Designing a minibinder against a Streptomyces carrier domain

A lone phenylalanine, the only one in the target's sequence, sits on a helical surface among leucines, valines and charged side chains. The target is a carrier domain-containing protein from Streptomyces, and the binder is a 78-residue minibinder. Every structure and outcome here is a computed prediction, untested at the bench.

Target: MPTPPTPGPPPTAEQVSESVRTLLAEVLQRPPTEVDMTQRLTALPGMDSLHLVQTVVTCEKQWSIQLDEEELFDVRTGDDLCALIRRTANAQEGTL

Starting binder: NSKNSAKIKEKIEEILRKIYSALKSPDKKTIKRAIKILIRIRKAMLKEGGKGMSEEAKKEIEEEIELLEELLDILEEQ

The two are predicted to dock like this:
């Protein structure tokens, strides 16, 4: 139904994954190659609660979205965060 | 009491400084969201970590949660 005006709209899985990996690396002050997107975020070396907050808030600003706090509790890995970002961005696209 | 007020103010300023340093040019809305997320993380730590955590560590986390909730209330009134 909606035109596929080619959107610039939804970010691809690859765009989101690369951005999140880069952000986690920056937050942890480590090379991106040391960020395992399949590992639990809390198990990444040097990760603490403020780093997690920084990551989430920065993602929200970068894609102009608000991640649901209840869905955030289901996020365990960087890949999970990416999926939530894409899901949220898709849901909000019609109101932007 | 006035003495507790000064101590609470100092702790709140430290928390804000840490949040401000961690975020890029945060506005008040961003700061409020950061505080909400941090509260949820701290409460989760208290529930799951409390089994092996000393009473002193638990008390420190509980005090931090109270400070964060007070700060959030102040910011939402503005």
């Amino acid at each position: 139904m909606p035109t596929p005006p080619t959107p610039g709209p939804p970010p691809t899985a690859e765009q989101v994954s690369e951005s999140v990996r880069t952000l986690l690396a920056e937050v942890l002050q480590r090379p991106p190659t040391e960020v395992d997107m399949t590992q639990r975020l809390t198990a990444l070396p040097g990760m603490d609660s403020l780093h997690l907050v920084q990551t989430v808030v920065t993602c929200e600003k970068q894609w102009s979205i608000q991640l649901d706090e209840e869905e955030l509790f289901d996020v365990r890995t960087g890949d999970d965060l990416c999926a939530l970002i894409r899901r949220t961005a898709n849901a909000q696209e019609g109101t932007l | 009491n006035s003495k507790n007020s000064a101590k609470i103010k100092e702790k709140i300023e430290e928390i804000l400084r840490k949040i401000y340093s961690a975020l890029k040019s945060p506005d008040k809305k961003t700061i409020k969201r950061a505080i909400k997320i941090l509260i949820r993380i701290r409460k989760a730590m208290l529930k799951e970590g409390g089994k092996g955590m000393s009473e002193e560590a638990k008390k420190e986390i509980e005090e931090e949660i109270e400070l964060l909730e007070e700060l959030l209330d102040i910011l939402e009134e503005q």

At the start, the binder's first helix lays Lys18, Ala22 and Leu23 against target Leu50, Gln54 and Val57. On its second helix, Ile37 and Leu38 cover target Val53, Ile41 and Arg42 meet target Ser49, and Arg33 pairs with target Glu60. Binder Arg40 pairs with target Glu69 and rests against that phenylalanine, Phe73. All substitutions are in the binder, each variant being made from the best design so far.

1. Isoleucine 19 to leucine, with leucine 38 to methionine, scores level with the starting design. Leu19 settles against target Leu50, which isoleucine only grazes, and Met38 reaches Leu50 while keeping target Val53. Binder Ala22 loses its packing with target Gln54, however, and the extra hydrophobic contact brings no net gain.

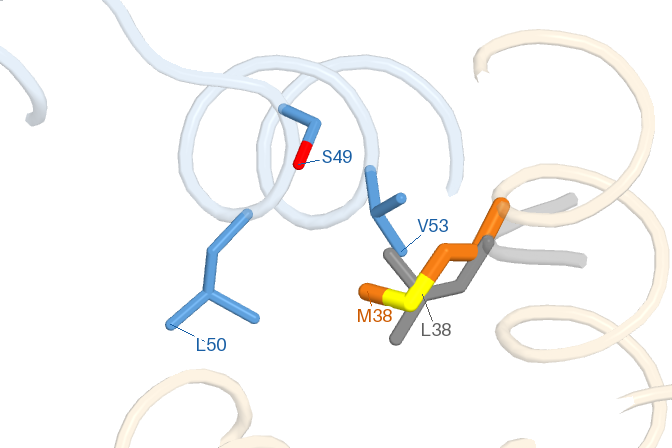
Leucine 38 to methionine beside target Ser49, Leu50 and Val53, with the old side chain gray, the new one orange and target residues blue. Throughout, dashed lines are the polar contacts of just the one model drawn; the text follows the consensus of the predictions, so the two can differ.

2. Isoleucine 19 to alanine, leucine 23 to isoleucine and leucine 38 to arginine together score far below the starting design. The model cannot place this binder reliably, so there are no new contacts to read. A charge where Leu38 covered target Val53 is a plausible cause, but shrinking residue 19 or reshaping the contact with target Gln54 and Val57 could also hurt.

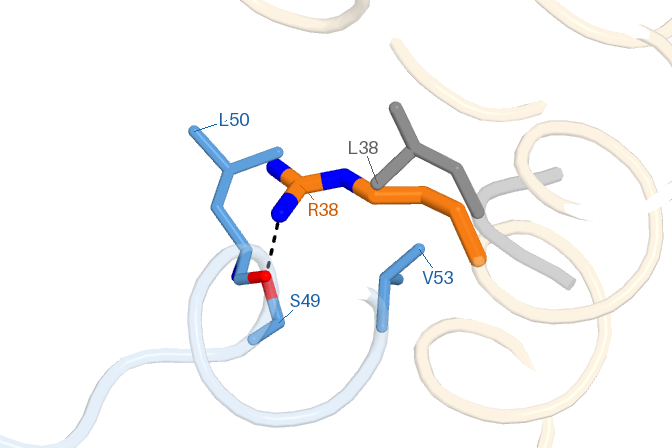
Leucine 38 to arginine, with target Ser49, Leu50 and Val53.

3. Lysine 18 to glutamine leaves the score essentially unchanged. Glutamine lies against target Leu50 as lysine does, which suggests that this contact uses the side chain's carbon atoms and has no need of the charge. The backbone hydrogen bond between binder Ala22 and target Gln54 disappears at no evident cost.

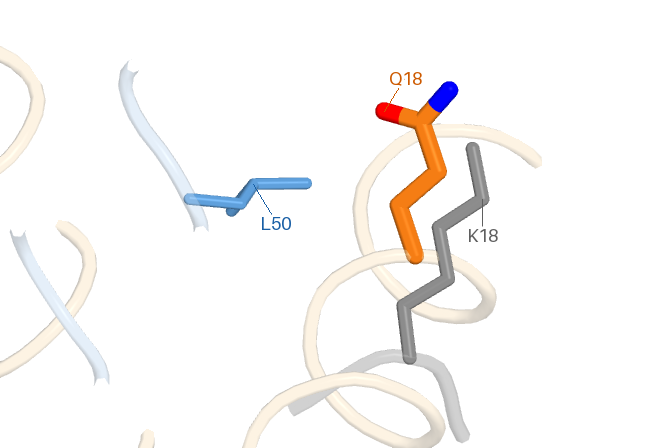
Lysine 18 to glutamine next to target Leu50.

4. Glutamate 13 to lysine, alanine 22 to valine and lysine 51 to glycine score on a par with the starting design. Positions 13 and 51 make no lasting contact with the target in either form. Val22 still touches target Gln54 and adds Leu50, but gives up the backbone hydrogen bond, perhaps an even trade.

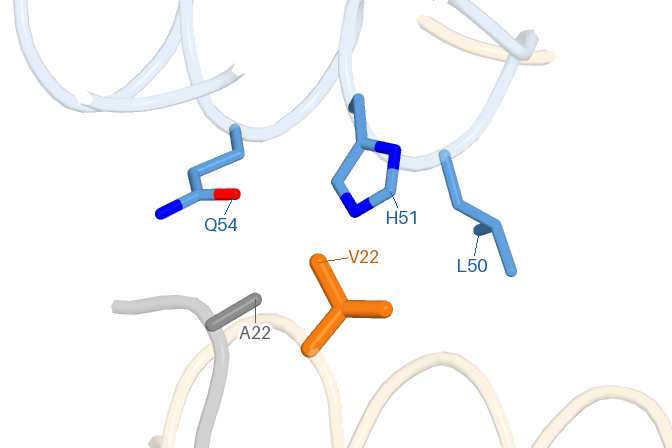
Alanine 22 to valine near target Leu50, His51 and Gln54.

5. With isoleucine 19 to phenylalanine, alanine 22 to aspartate and isoleucine 37 to phenylalanine, the variant falls far below the starting design. No dependable binding arrangement emerges. Ile37 normally fits against target Val53 and Val56, where a rigid ring may be too large. The second ring and the new charge near target Gln54 are also suspects.

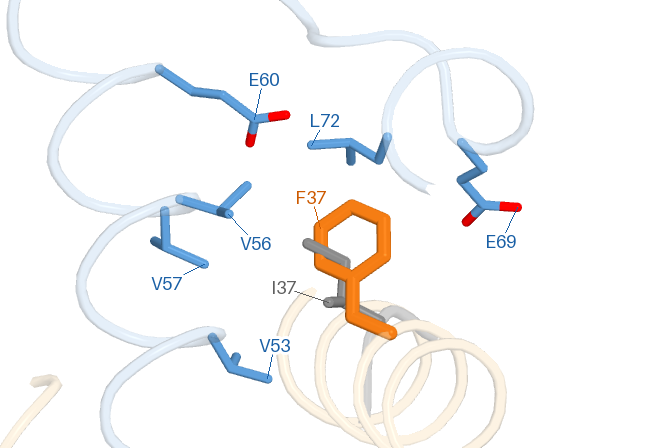
Isoleucine 37 to phenylalanine among target Val53, Val56, Val57, Glu60, Glu69 and Leu72.

6. Alanine 34 to glycine plus lysine 36 to glutamate scores about the same as the starting design. Glycine, like alanine, only brushes target Val53 and Val57. Glu36 brings a negative charge close to target Glu69, and binder Leu23 loses target Gln54, yet neither change shows in the outcome. Position 36 seems peripheral enough to tolerate the repulsion.

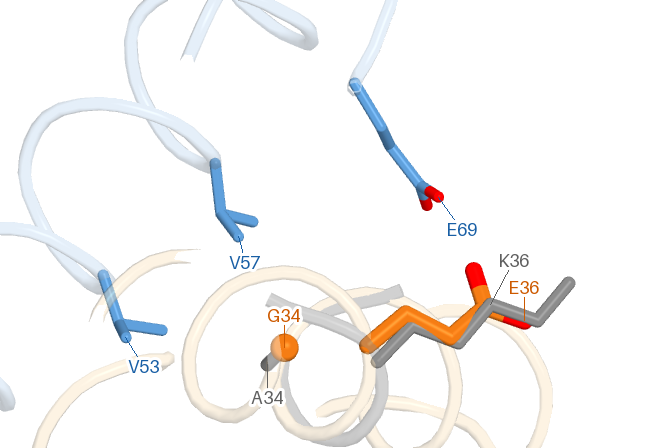
Alanine 34 to glycine and lysine 36 to glutamate, with target Val53, Val57 and Glu69.

7. Arginine 33 to glutamine, alanine 34 to lysine and methionine 45 to lysine score far below the starting design. The binder's position becomes uncertain. Glutamine cannot reproduce the salt bridge from Arg33 to target Glu60, and Lys34 puts a long, charged side chain beside target Val53 and Val57. Either could explain the drop, though Lys45, replacing a faint contact with target Ser49, cannot be cleared.

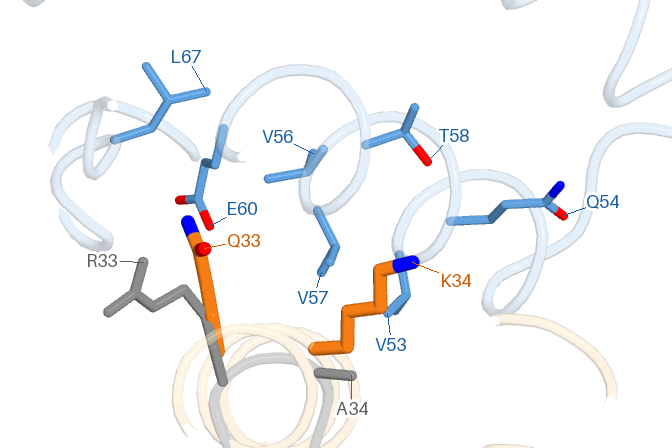
Arginine 33 to glutamine and alanine 34 to lysine, laid onto the earlier design's pose near target Val53, Val56, Val57 and Glu60.

8. Proline 26 to alanine with arginine 33 to tyrosine also lands far below the starting design, without a trustworthy complex. Pro26 lies in a loop and has no stable target contact, so suspicion falls on losing the arginine that meets target Glu60 and Gln66. Tyrosine offers bulk but no positive charge. Removing the proline might also loosen the turn between the helices.

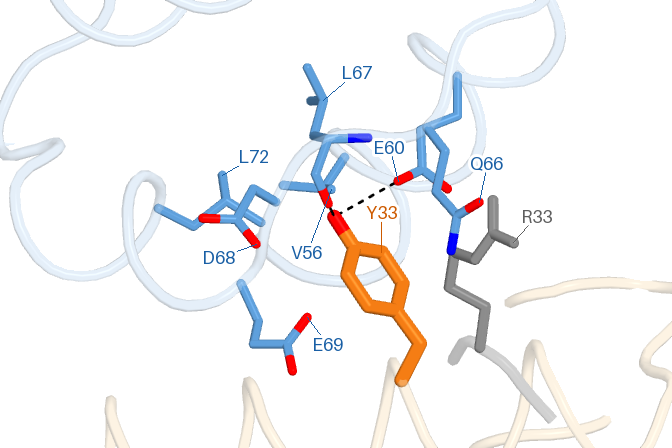
Arginine 33 to tyrosine, with target residues including Glu60, Gln66, Leu67 and Glu69.

9. Alanine 34 to leucine and lysine 36 to tyrosine put the score far below that of the starting design. Again the model finds no convincing placement. Since glycine is tolerated at 34, while both variants with larger residues there fare badly, space beside target Val53 and Val57 may be tight. Tyr36, near target Glu69, could share the blame.

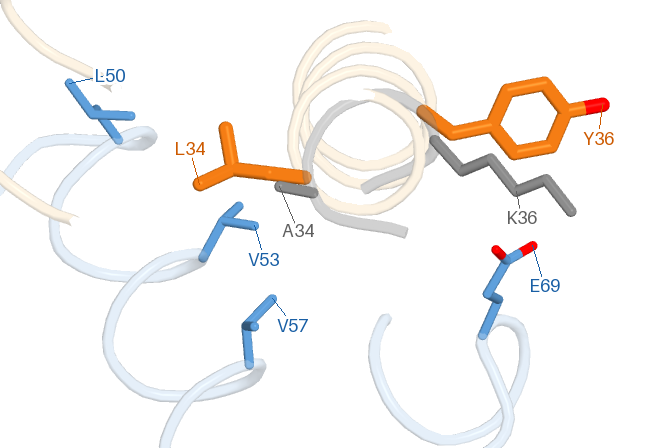
Alanine 34 to leucine and lysine 36 to tyrosine, with target Leu50, Val53, Val57 and Glu69.

10. Lysine 18 to tryptophan, lysine 36 to methionine and arginine 40 to histidine score above the starting design, and all three are carried forward. Trp18 offers target Leu50 a broad aromatic surface, while Met36, like lysine, just skims target Glu69. His40 gives up the salt bridge to Glu69 but lies against both it and target Phe73, which binder Lys47 now also reaches. Better nonpolar packing may outweigh the lost charge pair, though no single substitution can take the credit.

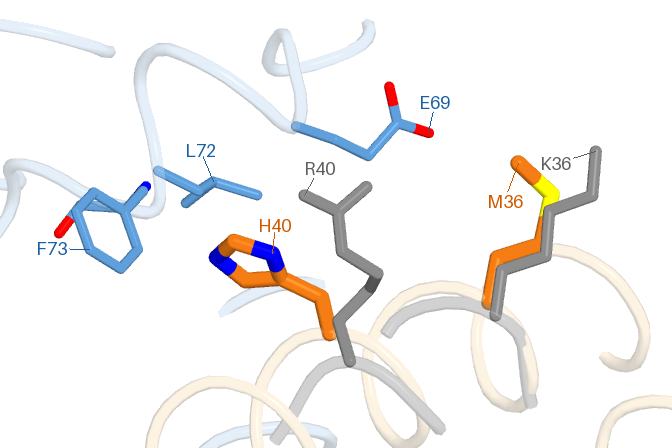
Arginine 40 to histidine and lysine 36 to methionine beside target Glu69, Leu72 and Phe73.

11. Arginine 33 to glutamate, with isoleucine 41 to leucine, scores far below the best design so far. The predicted complex becomes unreliable. In the parent, Arg33 forms salt bridges with target Glu60 and Glu69 and a hydrogen bond to the backbone of target Leu67, so a glutamate would probably be repelled. Leucine may also fit less well where Ile41 meets target Ser49, Leu52 and Val53.

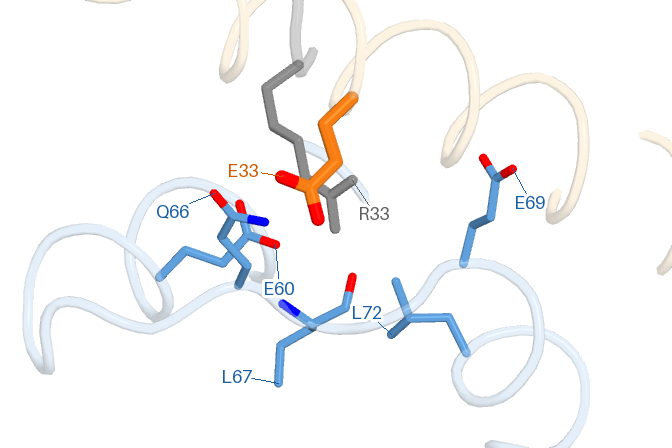
Arginine 33 to glutamate facing target Glu60, Gln66, Leu67, Glu69 and Leu72.

12. Histidine 40 to valine, on its own, scores above the best design so far and is kept. Valine preserves the contacts with target Glu69 and Phe73 and adds target Leu72, which binder Ile37 now touches too. A compact, nonpolar side chain probably lets the second helix sit more snugly on this hydrophobic patch.

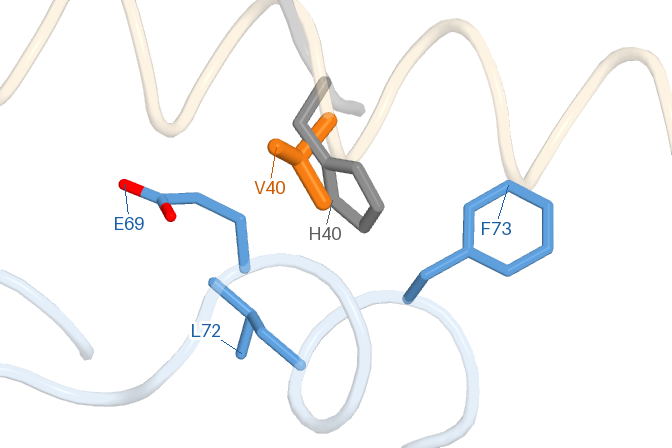
Histidine 40 to valine against target Glu69, Leu72 and Phe73.

13. Valine 40 to leucine, lysine 47 to tyrosine and glutamate 48 to alanine score level with the best design so far, which stays in place. Leu40 touches the same three target residues as valine, and Tyr47 takes over the contact with target Phe73. Ala48 loses salt bridges to target Arg40 and Arg76, while binder Ile37 and Arg42 lose packing with target Leu72 and Ser49, respectively. These losses are either minor or offset by the larger side chains.

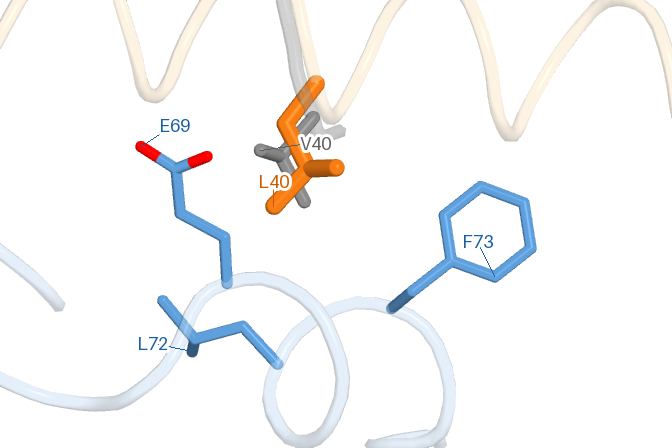
Valine 40 to leucine, with target Glu69, Leu72 and Phe73.

14. Glutamate 48 to methionine makes no real difference to the score. Both salt bridges go, leaving only a glancing contact with target Arg40, and some binder packing against target Ser49 and Gln54 goes too. The charge pairs from position 48 therefore seem dispensable, possibly because water competes for them at the edge of the interface.

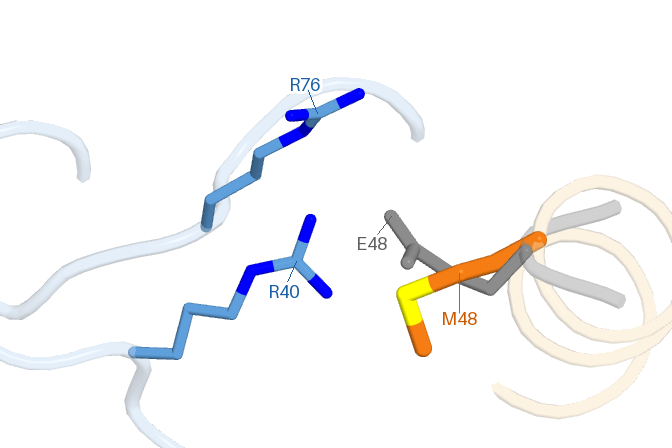
Glutamate 48 to methionine near target Arg40 and Arg76.

15. Tryptophan 18 to glutamine, alanine 34 to glycine and leucine 38 to alanine come in below the best design so far. Trp18 spans target Leu50, His51 and Gln54, whereas glutamine keeps only Leu50. Leu38 covers target Ser49, Leu50 and Val53, whereas alanine hardly reaches Val53. Hydrogen bonds to target Lys61 and Ser49 also disappear. Gly34 changes little locally and was tolerated earlier, so the surface lost at 18 and 38 is the likelier cause.

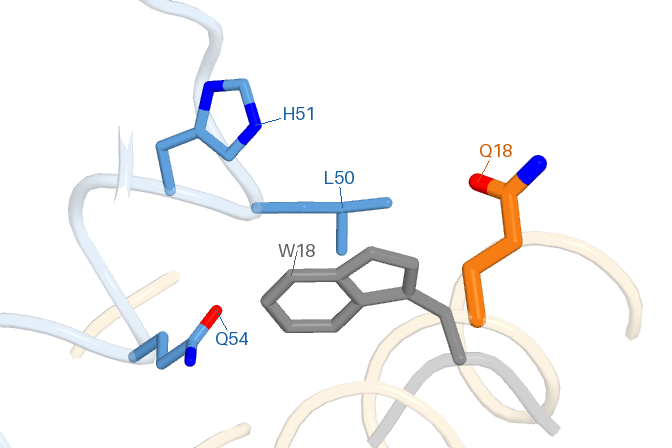
Tryptophan 18 to glutamine beside target Leu50, His51 and Gln54.

16. Isoleucine 19 to leucine, paired with glycine 49 to aspartate, scores above the best design so far, and both are carried forward. Neither original residue holds a contact here. Leu19 now rests against target Leu50 and Asp49 forms a salt bridge with target Arg40, although binder Arg42 lets go of target Ser49. Leu19 brought no net gain in variant 1, so the benefit may come from the aspartate or from the changed surroundings, which now include Trp18.

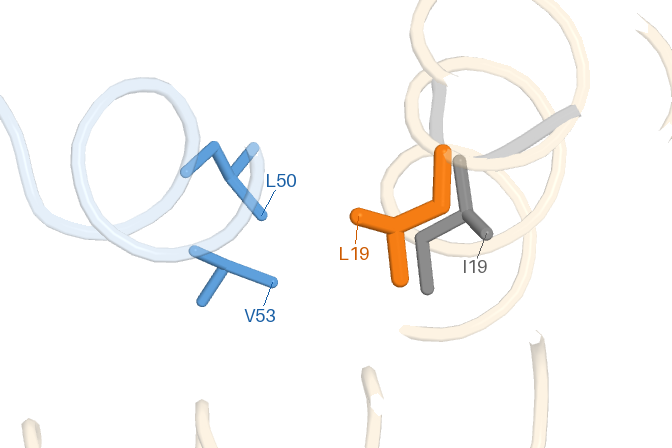
Isoleucine 19 to leucine next to target Leu50 and Val53.

17. Leucine 38 to methionine with methionine 45 to histidine scores below the best design so far. Met38 keeps target Leu50 and Val53 but loses Ser49, and His45 drops methionine's light touch on that serine. Binder Arg42 regains Ser49, but Ile41 loses it and Ile15 loses target Leu50. Looser packing around these two target residues may be responsible. Met38 was tolerated in variant 1, so it cannot be blamed alone.

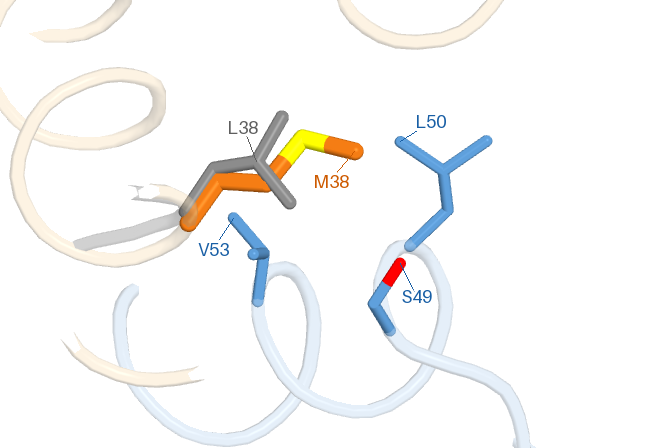
Leucine 38 to methionine, with target Ser49, Leu50 and Val53.

The best design overall is variant 16, which scores far above the start and has a confidently predicted interface. It carries lysine 18 to tryptophan, isoleucine 19 to leucine, lysine 36 to methionine, arginine 40 to valine and glycine 49 to aspartate.

Final binder: NSKNSAKIKEKIEEILRWLYSALKSPDKKTIKRAIMILIVIRKAMLKEDGKGMSEEAKKEIEEEIELLEELLDILEEQ

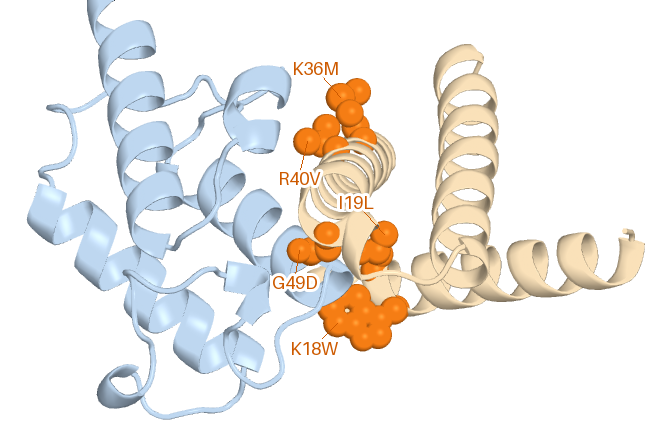
The whole final complex, with the target pale blue, the binder pale orange and side chains that differ from the start as orange spheres.

The predictions favor hydrophobic cover over two parts of this target. Around target Leu50 and Val53, that means a broad aromatic residue at binder position 18, leucines at 19 and 38, and isoleucines at 37 and 41, with Leu23 extending to target Val57. Over target Leu72 and Phe73, they favor an aliphatic residue at binder position 40, where valine gives the only improvement traceable to one substitution.

Among the charges, binder Arg33, facing target Glu60 and Glu69, looks the most important: every variant replacing it scores far lower, though each carries other changes. An aspartate at binder position 49 may help by pairing with target Arg40, while positions 36 and 48 are more forgiving. The predictions favor keeping position 34 small, and argue against a bulky ring at 37, a charge at 38, or trimming the side chains that cover target Leu50 and Val53.